# Reading a minibinder interface on archease

Picture a tyrosine on a loop, just past the end of a strand, its ring offering both a flat surface and a polar tip. Nearby runs a helix bearing glutamates and another tyrosine. This is our site on archease from Syntrophobacteraceae, and we approach it with a helical minibinder of 63 residues.

The target sequence: METPLYEWIDHTADVGFRVTGKTLDELFQRAGAAFTDLMVDLSDVNPVEERSLRLEGDSLDELLVAWLSELLYLFETEGLLFSKFRVTVGPGVSLKATLRGERLDPERHRWKLAVKAVTYHQAEVAPINGGWRAQVILDI

The starting binder: MEFFEFYNYLKEKGYSEEELKKIFYKLYEEGDKFKAIRAYYYMRDRGILSKEDKKKEKELLKR

Folding the sequences together gives this model.
């Protein structure tokens, strides 16, 4: 039995996910991967184009929303989907990342879900035994 | 990929900074969350966001 990358949240009309990680770096990397997998099959996204970004937030919850919102922004404006993430979460609630992926190809990437926005609704980054848990709800 | 449509619409129209701000705040006041978010992103790409604009975007994402 494989350990899933993320757990779906599907209550009424709310859609989202939960992920865990041993460190905040791993947590944000897995959250990025889960976000891609919600939209297309993650395994179909080849890591051939690279982008770098930096983000700041007032809290880890806000940083999570900013992180996934930036992934949505890059998808909407450049058509980019990402499958490999190298994330460093630093002091002052900051994030630096290198992302690798490719532009959406309708013949290779099967579209699964249209995300309208990443929300603060029930968004949470919390310590757990042995690491961290993140949760986010999406507008679809 | 319908959400590219409004961002690209704003880009195609070539609105001034003043016009974009008015559009963003009108959409915010009307509760048109998803268009307001795209107007916000275009304002960010134009380099015209103020601290107040950023505060309003946070409020949209809490709604």
């Amino acid at each position: 039995m494989e350990t899933p990358l993320y757990e779906w949240i599907d209550h009424t009309a709310d859609v989202g996910f939960r992920v865990t990680g041993k460190t905040l770096d791993e947590l944000f990397q897995r959250a990025g991967a889960a976000f891609t997998d919600l939209m297309v099959d993650l395994s179909d996204v080849n890591p051939v184009e690279e982008r770098s970004l930096r983000l700041e937030g007032d809290s880890l919850d806000e940083l999570l929303v900013a992180w996934l919102s930036e992934l949505l922004y890059l998808f909407e404006t450049e058509g980019l989907l990402f499958s490999k993430f190298r994330v460093t979460v630093g002091p002052g609630v900051s994030l630096k990342a290198t992302l690798r992926g490719e532009r959406l190809d309708p013949e290779r990437h099967r579209w699964k879900l249209a995300v309208k926005a990443v929300t603060y609704h029930q968004a949470e980054v919390a310590p757990i035994n042995g690491g961290w848990r993140a949760q986010v709800i999406l507008d679809i | 990929m319908e959400f590219f449509e409004f961002y690209n619409y704003l880009k195609e129209k070539g609105y001034s900074e003043e016009e974009l701000k008015k559009i963003f705040y009108k959409l915010y006041e009307e509760g048109d969350k998803f268009k307001a978010i795209r107007a916000y992103y275009y304002m960010r790409d134009r380099g015209i966001l103020s601290k107040e604009d950023k505060k309003k975007e946070k409020e949209l994402l809490k709604r």

Every structure and outcome I describe is computed, and none is measured. Each trial makes two substitutions in the parent sequence, the best design so far, so their separate effects are matters of inference.

## The binder's first and fourth helices

Trial 1 makes Phe3→Ile and Leu61→Ala. The way I see it, the pair is a predicted gain for binding. The pose shifts, and binder position 3 moves from the target's Glu76 to its Lys116. Ala61 still touches the target's loop tyrosine, Tyr120, but without leucine's backbone hydrogen bond. The binder's Lys62 gains a salt bridge to target Glu62, while its Met1 leaves target Phe75 and Leu104, and its Phe4 leaves target Thr77. Perhaps smaller side chains let the binder settle differently. Both substitutions carry forward.

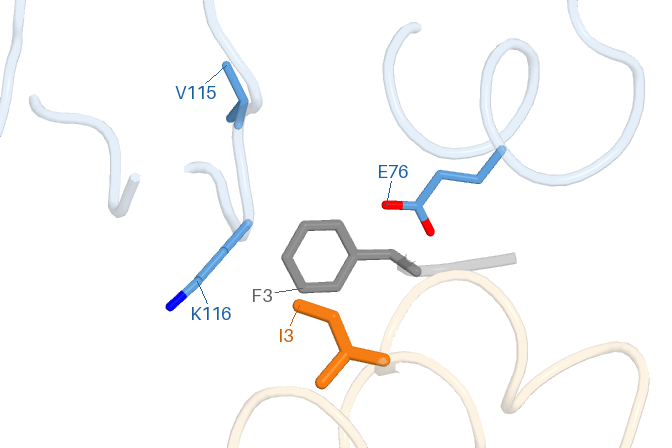
Phe3→Ile near target Glu76, Val115 and Lys116, with the old side chain gray, the new one orange and target residues blue. Here and below, any dashes link polar atoms that lie close in one sampled model; the text counts only contacts that most of the models share.

Trial 2 brings Phe4→Arg and Ala61→Lys, and the predicted affinity is improved. Arg4 trades the ring's contacts with target Glu76, Val115 and Lys116 for a hydrogen bond to the Val115 backbone. Lys61 keeps the Tyr120 contact, restores the backbone bond there and hydrogen bonds to target Ser69. Long side chains with polar tips seem to suit these spots, even though the bridge from binder Lys62 disappears. This becomes the parent sequence.

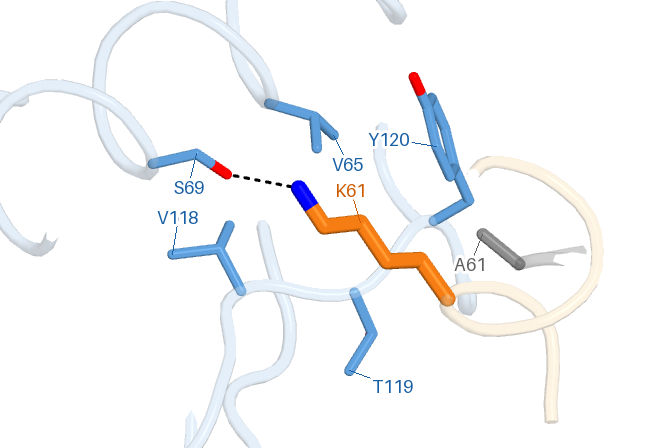
Ala61→Lys beside target Ser69, Thr119 and Tyr120.

## Along the target's helix and strand

Trial 3, Ile3→Met with Arg44→Pro, versus the parent sequence: much weaker in prediction. Ile3 touches target Lys116 and Arg44 pairs with target Glu70, but the variant cannot be placed reliably. Proline removes the charge and probably disrupts the binder's third helix.

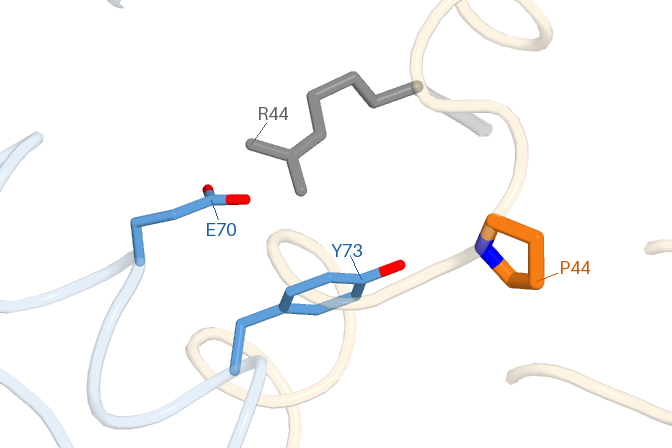
Arg44→Pro near target Glu70 and Tyr73, overlaid on the parent's pose.

I read trial 4, Tyr7→Trp with Arg44→Lys, as a large predicted loss. Tyr7 rests on target Thr77 in the parent sequence; the variant has no dependable pose. Lysine keeps the positive charge, so either the target's Glu70 needs arginine's reach and broad tip, or tryptophan is too bulky, or both.

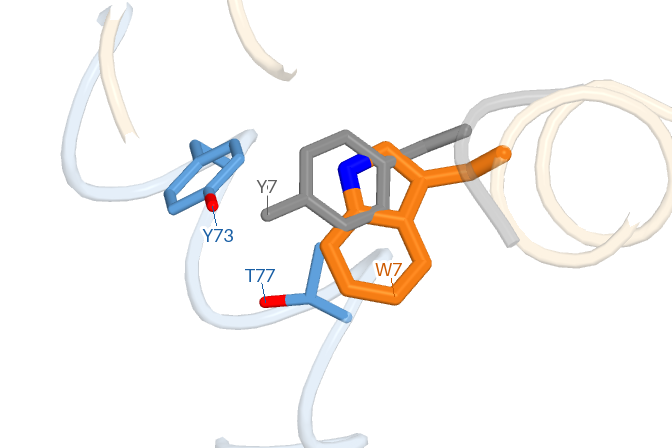
Tyr7→Trp beside target Tyr73 and Thr77.

Introduced in trial 5, Phe34→Gln and Lys56→Ala leave the predicted affinity badly compromised. The pose becomes uncertain. Lys56 has no lasting target contact, so I suspect the removal of Phe34, whose ring covers the target's strand residues Lys116, Ala117 and Asp139.

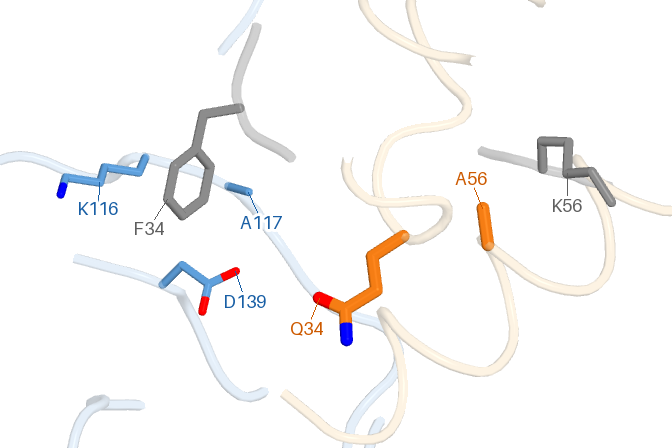
Phe34→Gln and Lys56→Ala overlaid on the parent's pose, with target Lys116, Ala117 and Asp139.

## Charged side chains around the site

Trial 6 sets Arg4→Leu and Lys58→Tyr against the parent sequence: far weaker, by prediction. Leu4 lies against target Glu76 and gives up the bond to Val115. Tyr58 keeps touching target Tyr120 but forfeits lysine's salt bridges to the target's Asp58 and Glu62. Surface contact apparently cannot replace these polar interactions.

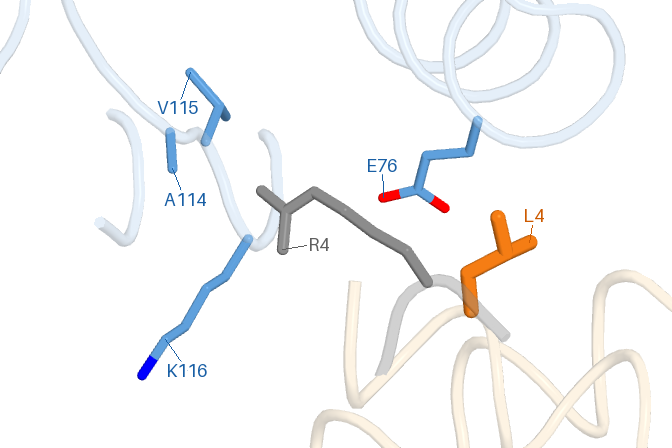
Arg4→Leu near target Glu76, Val115 and Lys116.

To my eye, trial 7, Ile3→Gly with Arg44→Tyr, is a heavy loss for modelled binding. No convincing complex emerges. Glycine strips away the side chain touching target Lys116 and may loosen the helix, while tyrosine offers target Glu70 no charge.

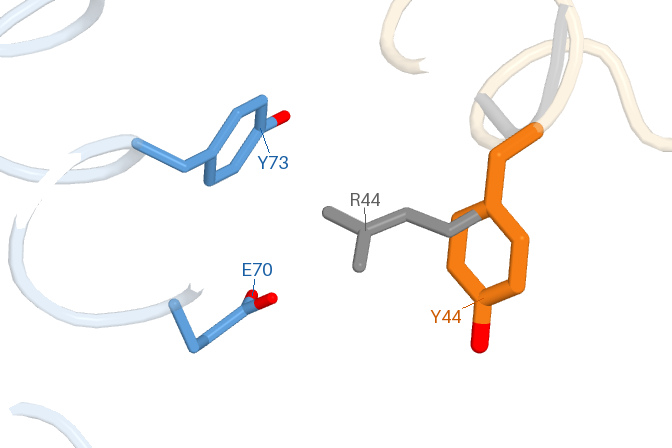
Arg44→Tyr near target Glu70 and Tyr73, overlaid on the parent's pose.

With Lys33→Arg and Lys62→Arg, trial 8 gives a predicted affinity that is improved. Arg33 keeps lysine's salt bridge to target Asp139. Arg62 only grazes target Tyr120 and His121, where lysine lay against Tyr120. Arginine's flat tip may grip the aspartate better, but the contacts do not really explain the gain. Both substitutions join the parent sequence.

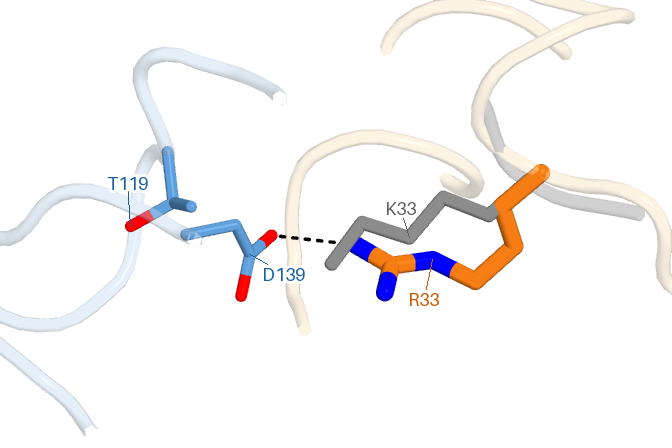
Lys33→Arg beside target Thr119 and Asp139.

Trial 9, Tyr41→Lys with Lys58→Gln, versus this parent sequence: much weaker in prediction. The variant's placement is unresolved. It gives up the ring lying on target Tyr73 and the charge facing the target's Asp58 and Glu62, and either could matter.

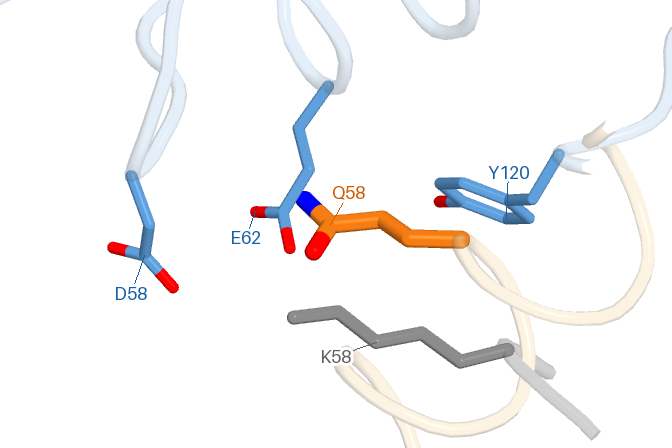
Lys58→Gln near target Asp58, Glu62 and Tyr120, overlaid on the parent's pose.

## The target's strands and tyrosine loop

As I see it, trial 10, Phe34→His with Lys61→Leu, is a large predicted loss. His34 still touches target Lys116 and Asp139, even hydrogen bonding to the latter, but loses Ala117. Leu61 retains the contact and backbone bond with target Tyr120, yet cannot bond to Ser69. The new hydrogen bond seems poor compensation for what goes missing.

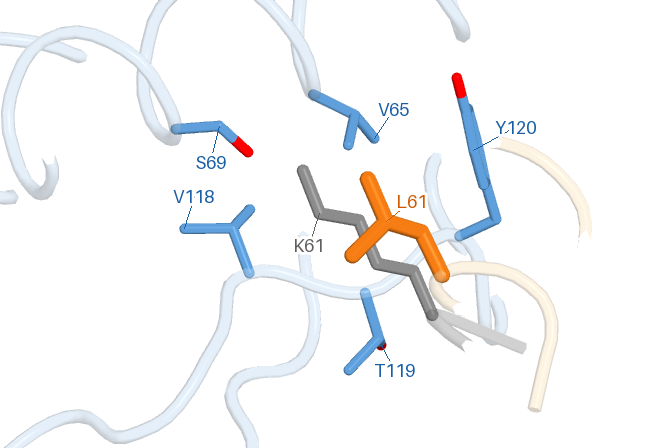
Lys61→Leu beside target Ser69, Thr119 and Tyr120.

Introduced in trial 11, Arg4→Phe and Phe34→His sharply compromise the computed affinity. In this parent sequence, Arg4 lies against target Glu76, its earlier Val115 bond no longer evident. The variant finds no trustworthy pose, plausibly because it removes a positive charge beside an acid and puts a more polar ring over target Ala117.

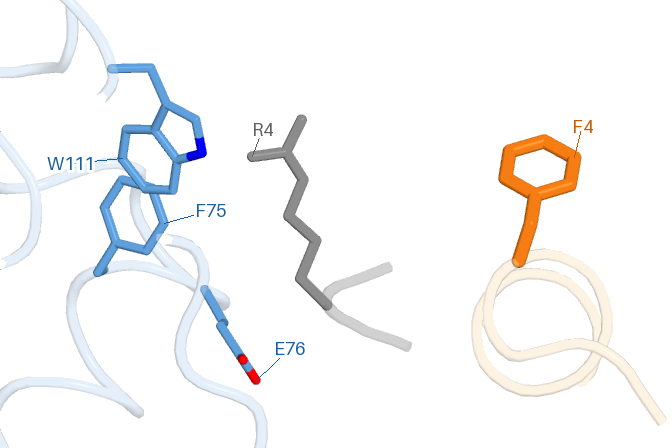
Arg4→Phe near target Phe75, Glu76 and Trp111, overlaid on the parent's pose.

## The target's acidic patches and helix end

Trial 12 compares Asp45→Gly and Lys58→Glu with the parent sequence: predicted to be far weaker. The binding arrangement is unclear. Glycine cannot reproduce Asp45's contact and hydrogen bond with target Tyr73, and glutamate would bring negative charge to the target's Asp58 and Glu62.

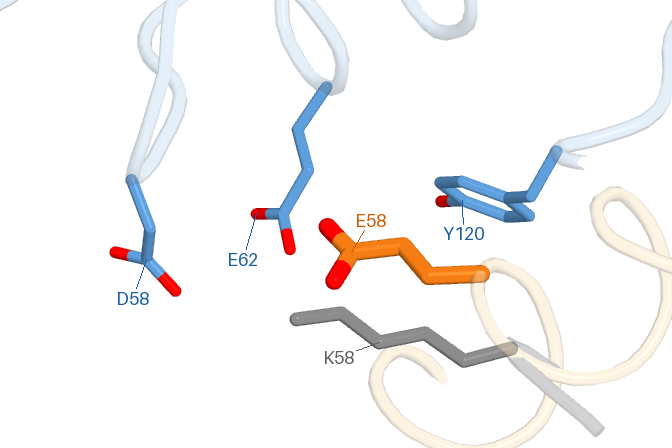
Lys58→Glu near target Asp58, Glu62 and Tyr120, overlaid on the parent's pose.

I take trial 13, Tyr7→Thr with Arg44→Phe, as a major loss for predicted binding. There is no reliable pose to inspect. Tyr7 now spans target Tyr73 and Thr77, probably too far for threonine, and phenylalanine cannot form Arg44's salt bridge to target Glu70.

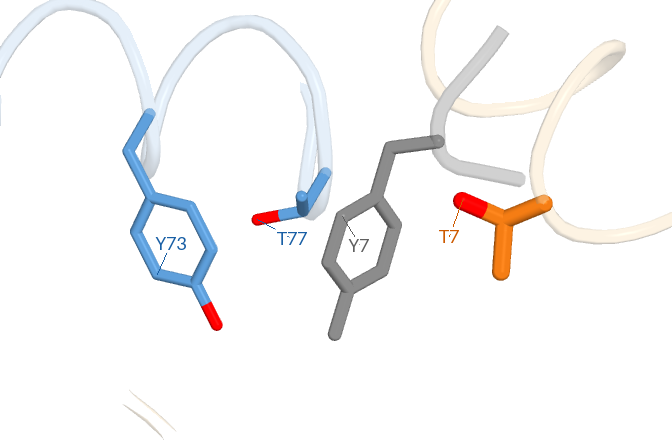
Tyr7→Thr near target Tyr73 and Thr77, overlaid on the parent's pose.

With Arg4→Asp and Asn8→Leu, trial 14 gives an expected affinity that is severely compromised. Asp4 still touches target Glu76 and adds a backbone hydrogen bond, but brings like charges together. Leu8 loses asparagine's faint touch on target Glu76 and Thr77. Binder Met1 and Ile3 pick up target Phe75 and Thr77, respectively, though repulsion may outweigh those additions.

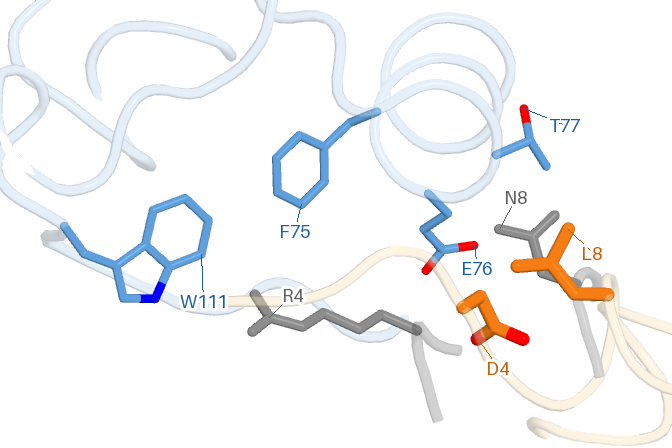
Arg4→Asp and Asn8→Leu near target Phe75, Glu76 and Thr77.

## Across the site, from Ser69 to Thr77 of the target

Trial 15, Arg38→Ile with Lys61→Leu, versus the parent sequence: much weaker, as modelled. The variant cannot be positioned with confidence. Arg38 links the target's helix and strand, pairing with Glu76 and hydrogen bonding to the Lys116 backbone. Isoleucine can do neither, and leucine lacks the tip that bonds to target Ser69.

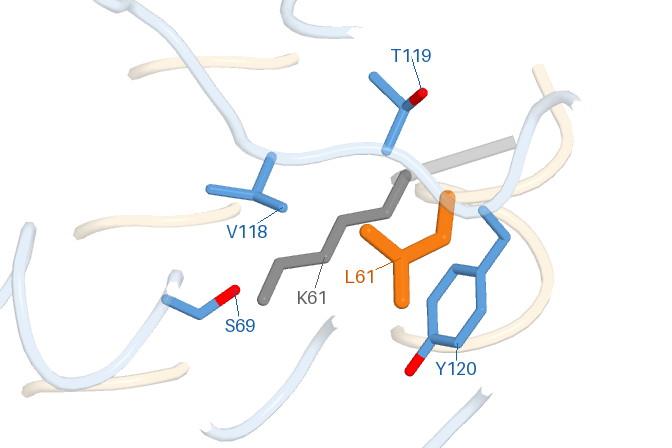
Lys61→Leu near target Ser69 and Tyr120, overlaid on the parent's pose.

In my reading, trial 16, Leu49→Ile with Lys61→Leu, is a large predicted loss. The pose is again in doubt. Leu49 sits in a binder loop without a persistent target contact, so suspicion falls on losing Lys61's bond to target Ser69, although the loop substitution could affect the fold.

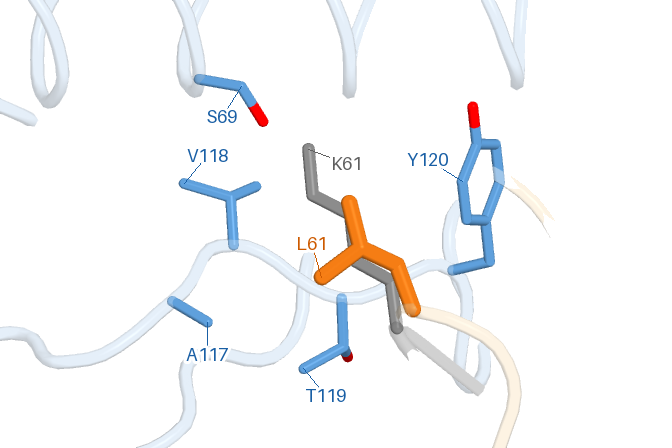
Lys61→Leu beside target Ser69, Val118 and Tyr120.

Introduced in trial 17, Asn8→Lys and Arg44→Tyr greatly compromise the predicted affinity. No credible placement appears. Asn8 only brushes target Glu76 and Thr77, making the removal of the charge opposite target Glu70 the likelier cause.

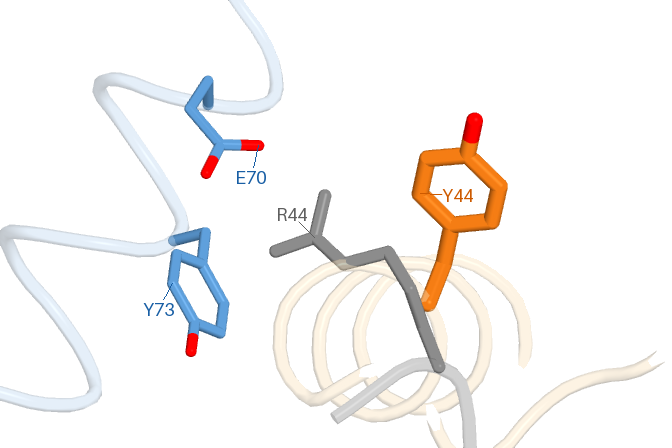
Arg44→Tyr near target Glu70 and Tyr73, overlaid on the parent's pose.

Trial 18, Ile3→Thr with Tyr7→Gln, versus the parent sequence: far weaker in prediction. Ile3 by now has no stable target contact, and Thr3 just skims target Glu76. Gln7 keeps target Thr77 but loses Tyr73. Binder Glu57 gains a hydrogen bond to target Tyr120, apparently too little to offset the missing ring.

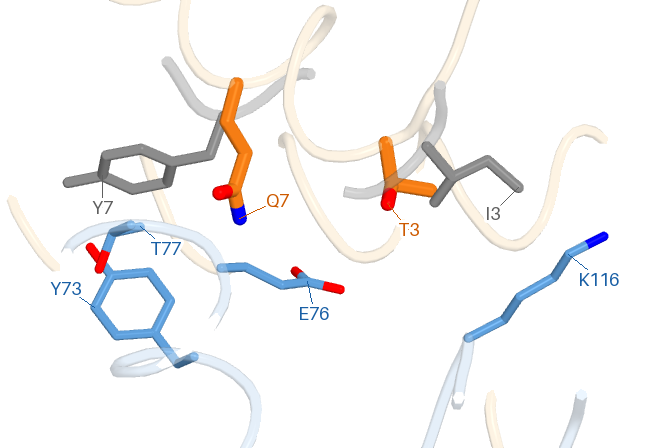
Tyr7→Gln and Ile3→Thr near target Tyr73, Glu76, Thr77 and Lys116.

## What this target wants

The best design is the one from trial 8, with a confidently modelled interface and predicted binding far better than the start. It carries Phe3→Ile, Phe4→Arg, Lys33→Arg, Leu61→Lys and Lys62→Arg.

Its sequence: MEIREFYNYLKEKGYSEEELKKIFYKLYEEGDRFKAIRAYYYMRDRGILSKEDKKKEKELKRR

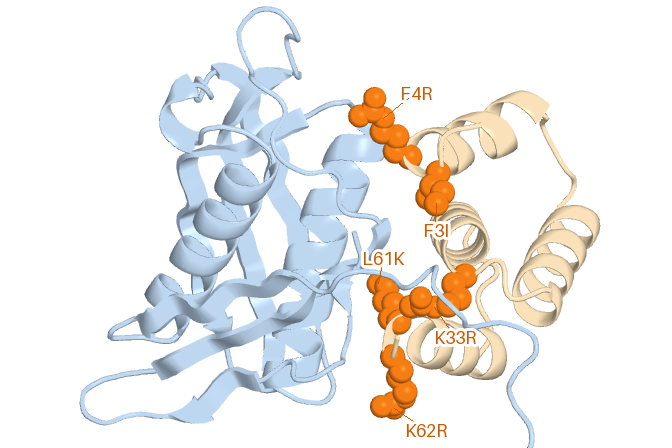
The whole final complex, target pale blue and binder pale orange, with side chains that differ from the start as orange spheres.

The predictions favor long, positive binder side chains facing the target's acids: Arg33 at Asp139, Arg38 and Arg4 at Glu76, Arg44 at Glu70, and Lys58 at Asp58 and Glu62. They also favor Lys61, which lies along target Tyr120 while its tip bonds to Ser69.

Between these charges, they favor rings: binder Phe34 over the target's Lys116, Ala117 and Asp139, Tyr41 on target Tyr73, and Tyr7 across target Tyr73 and Thr77. Binder Asp45 adds a hydrogen bond to that same Tyr73.

With the caution that every substitution came paired, the predictions argue against acids at binder positions 4 and 58, leucine in place of Lys61, more polar replacements for Phe34, and any of the tested departures from Tyr7 or Arg44. They also give no support to proline or glycine in the contacting helices.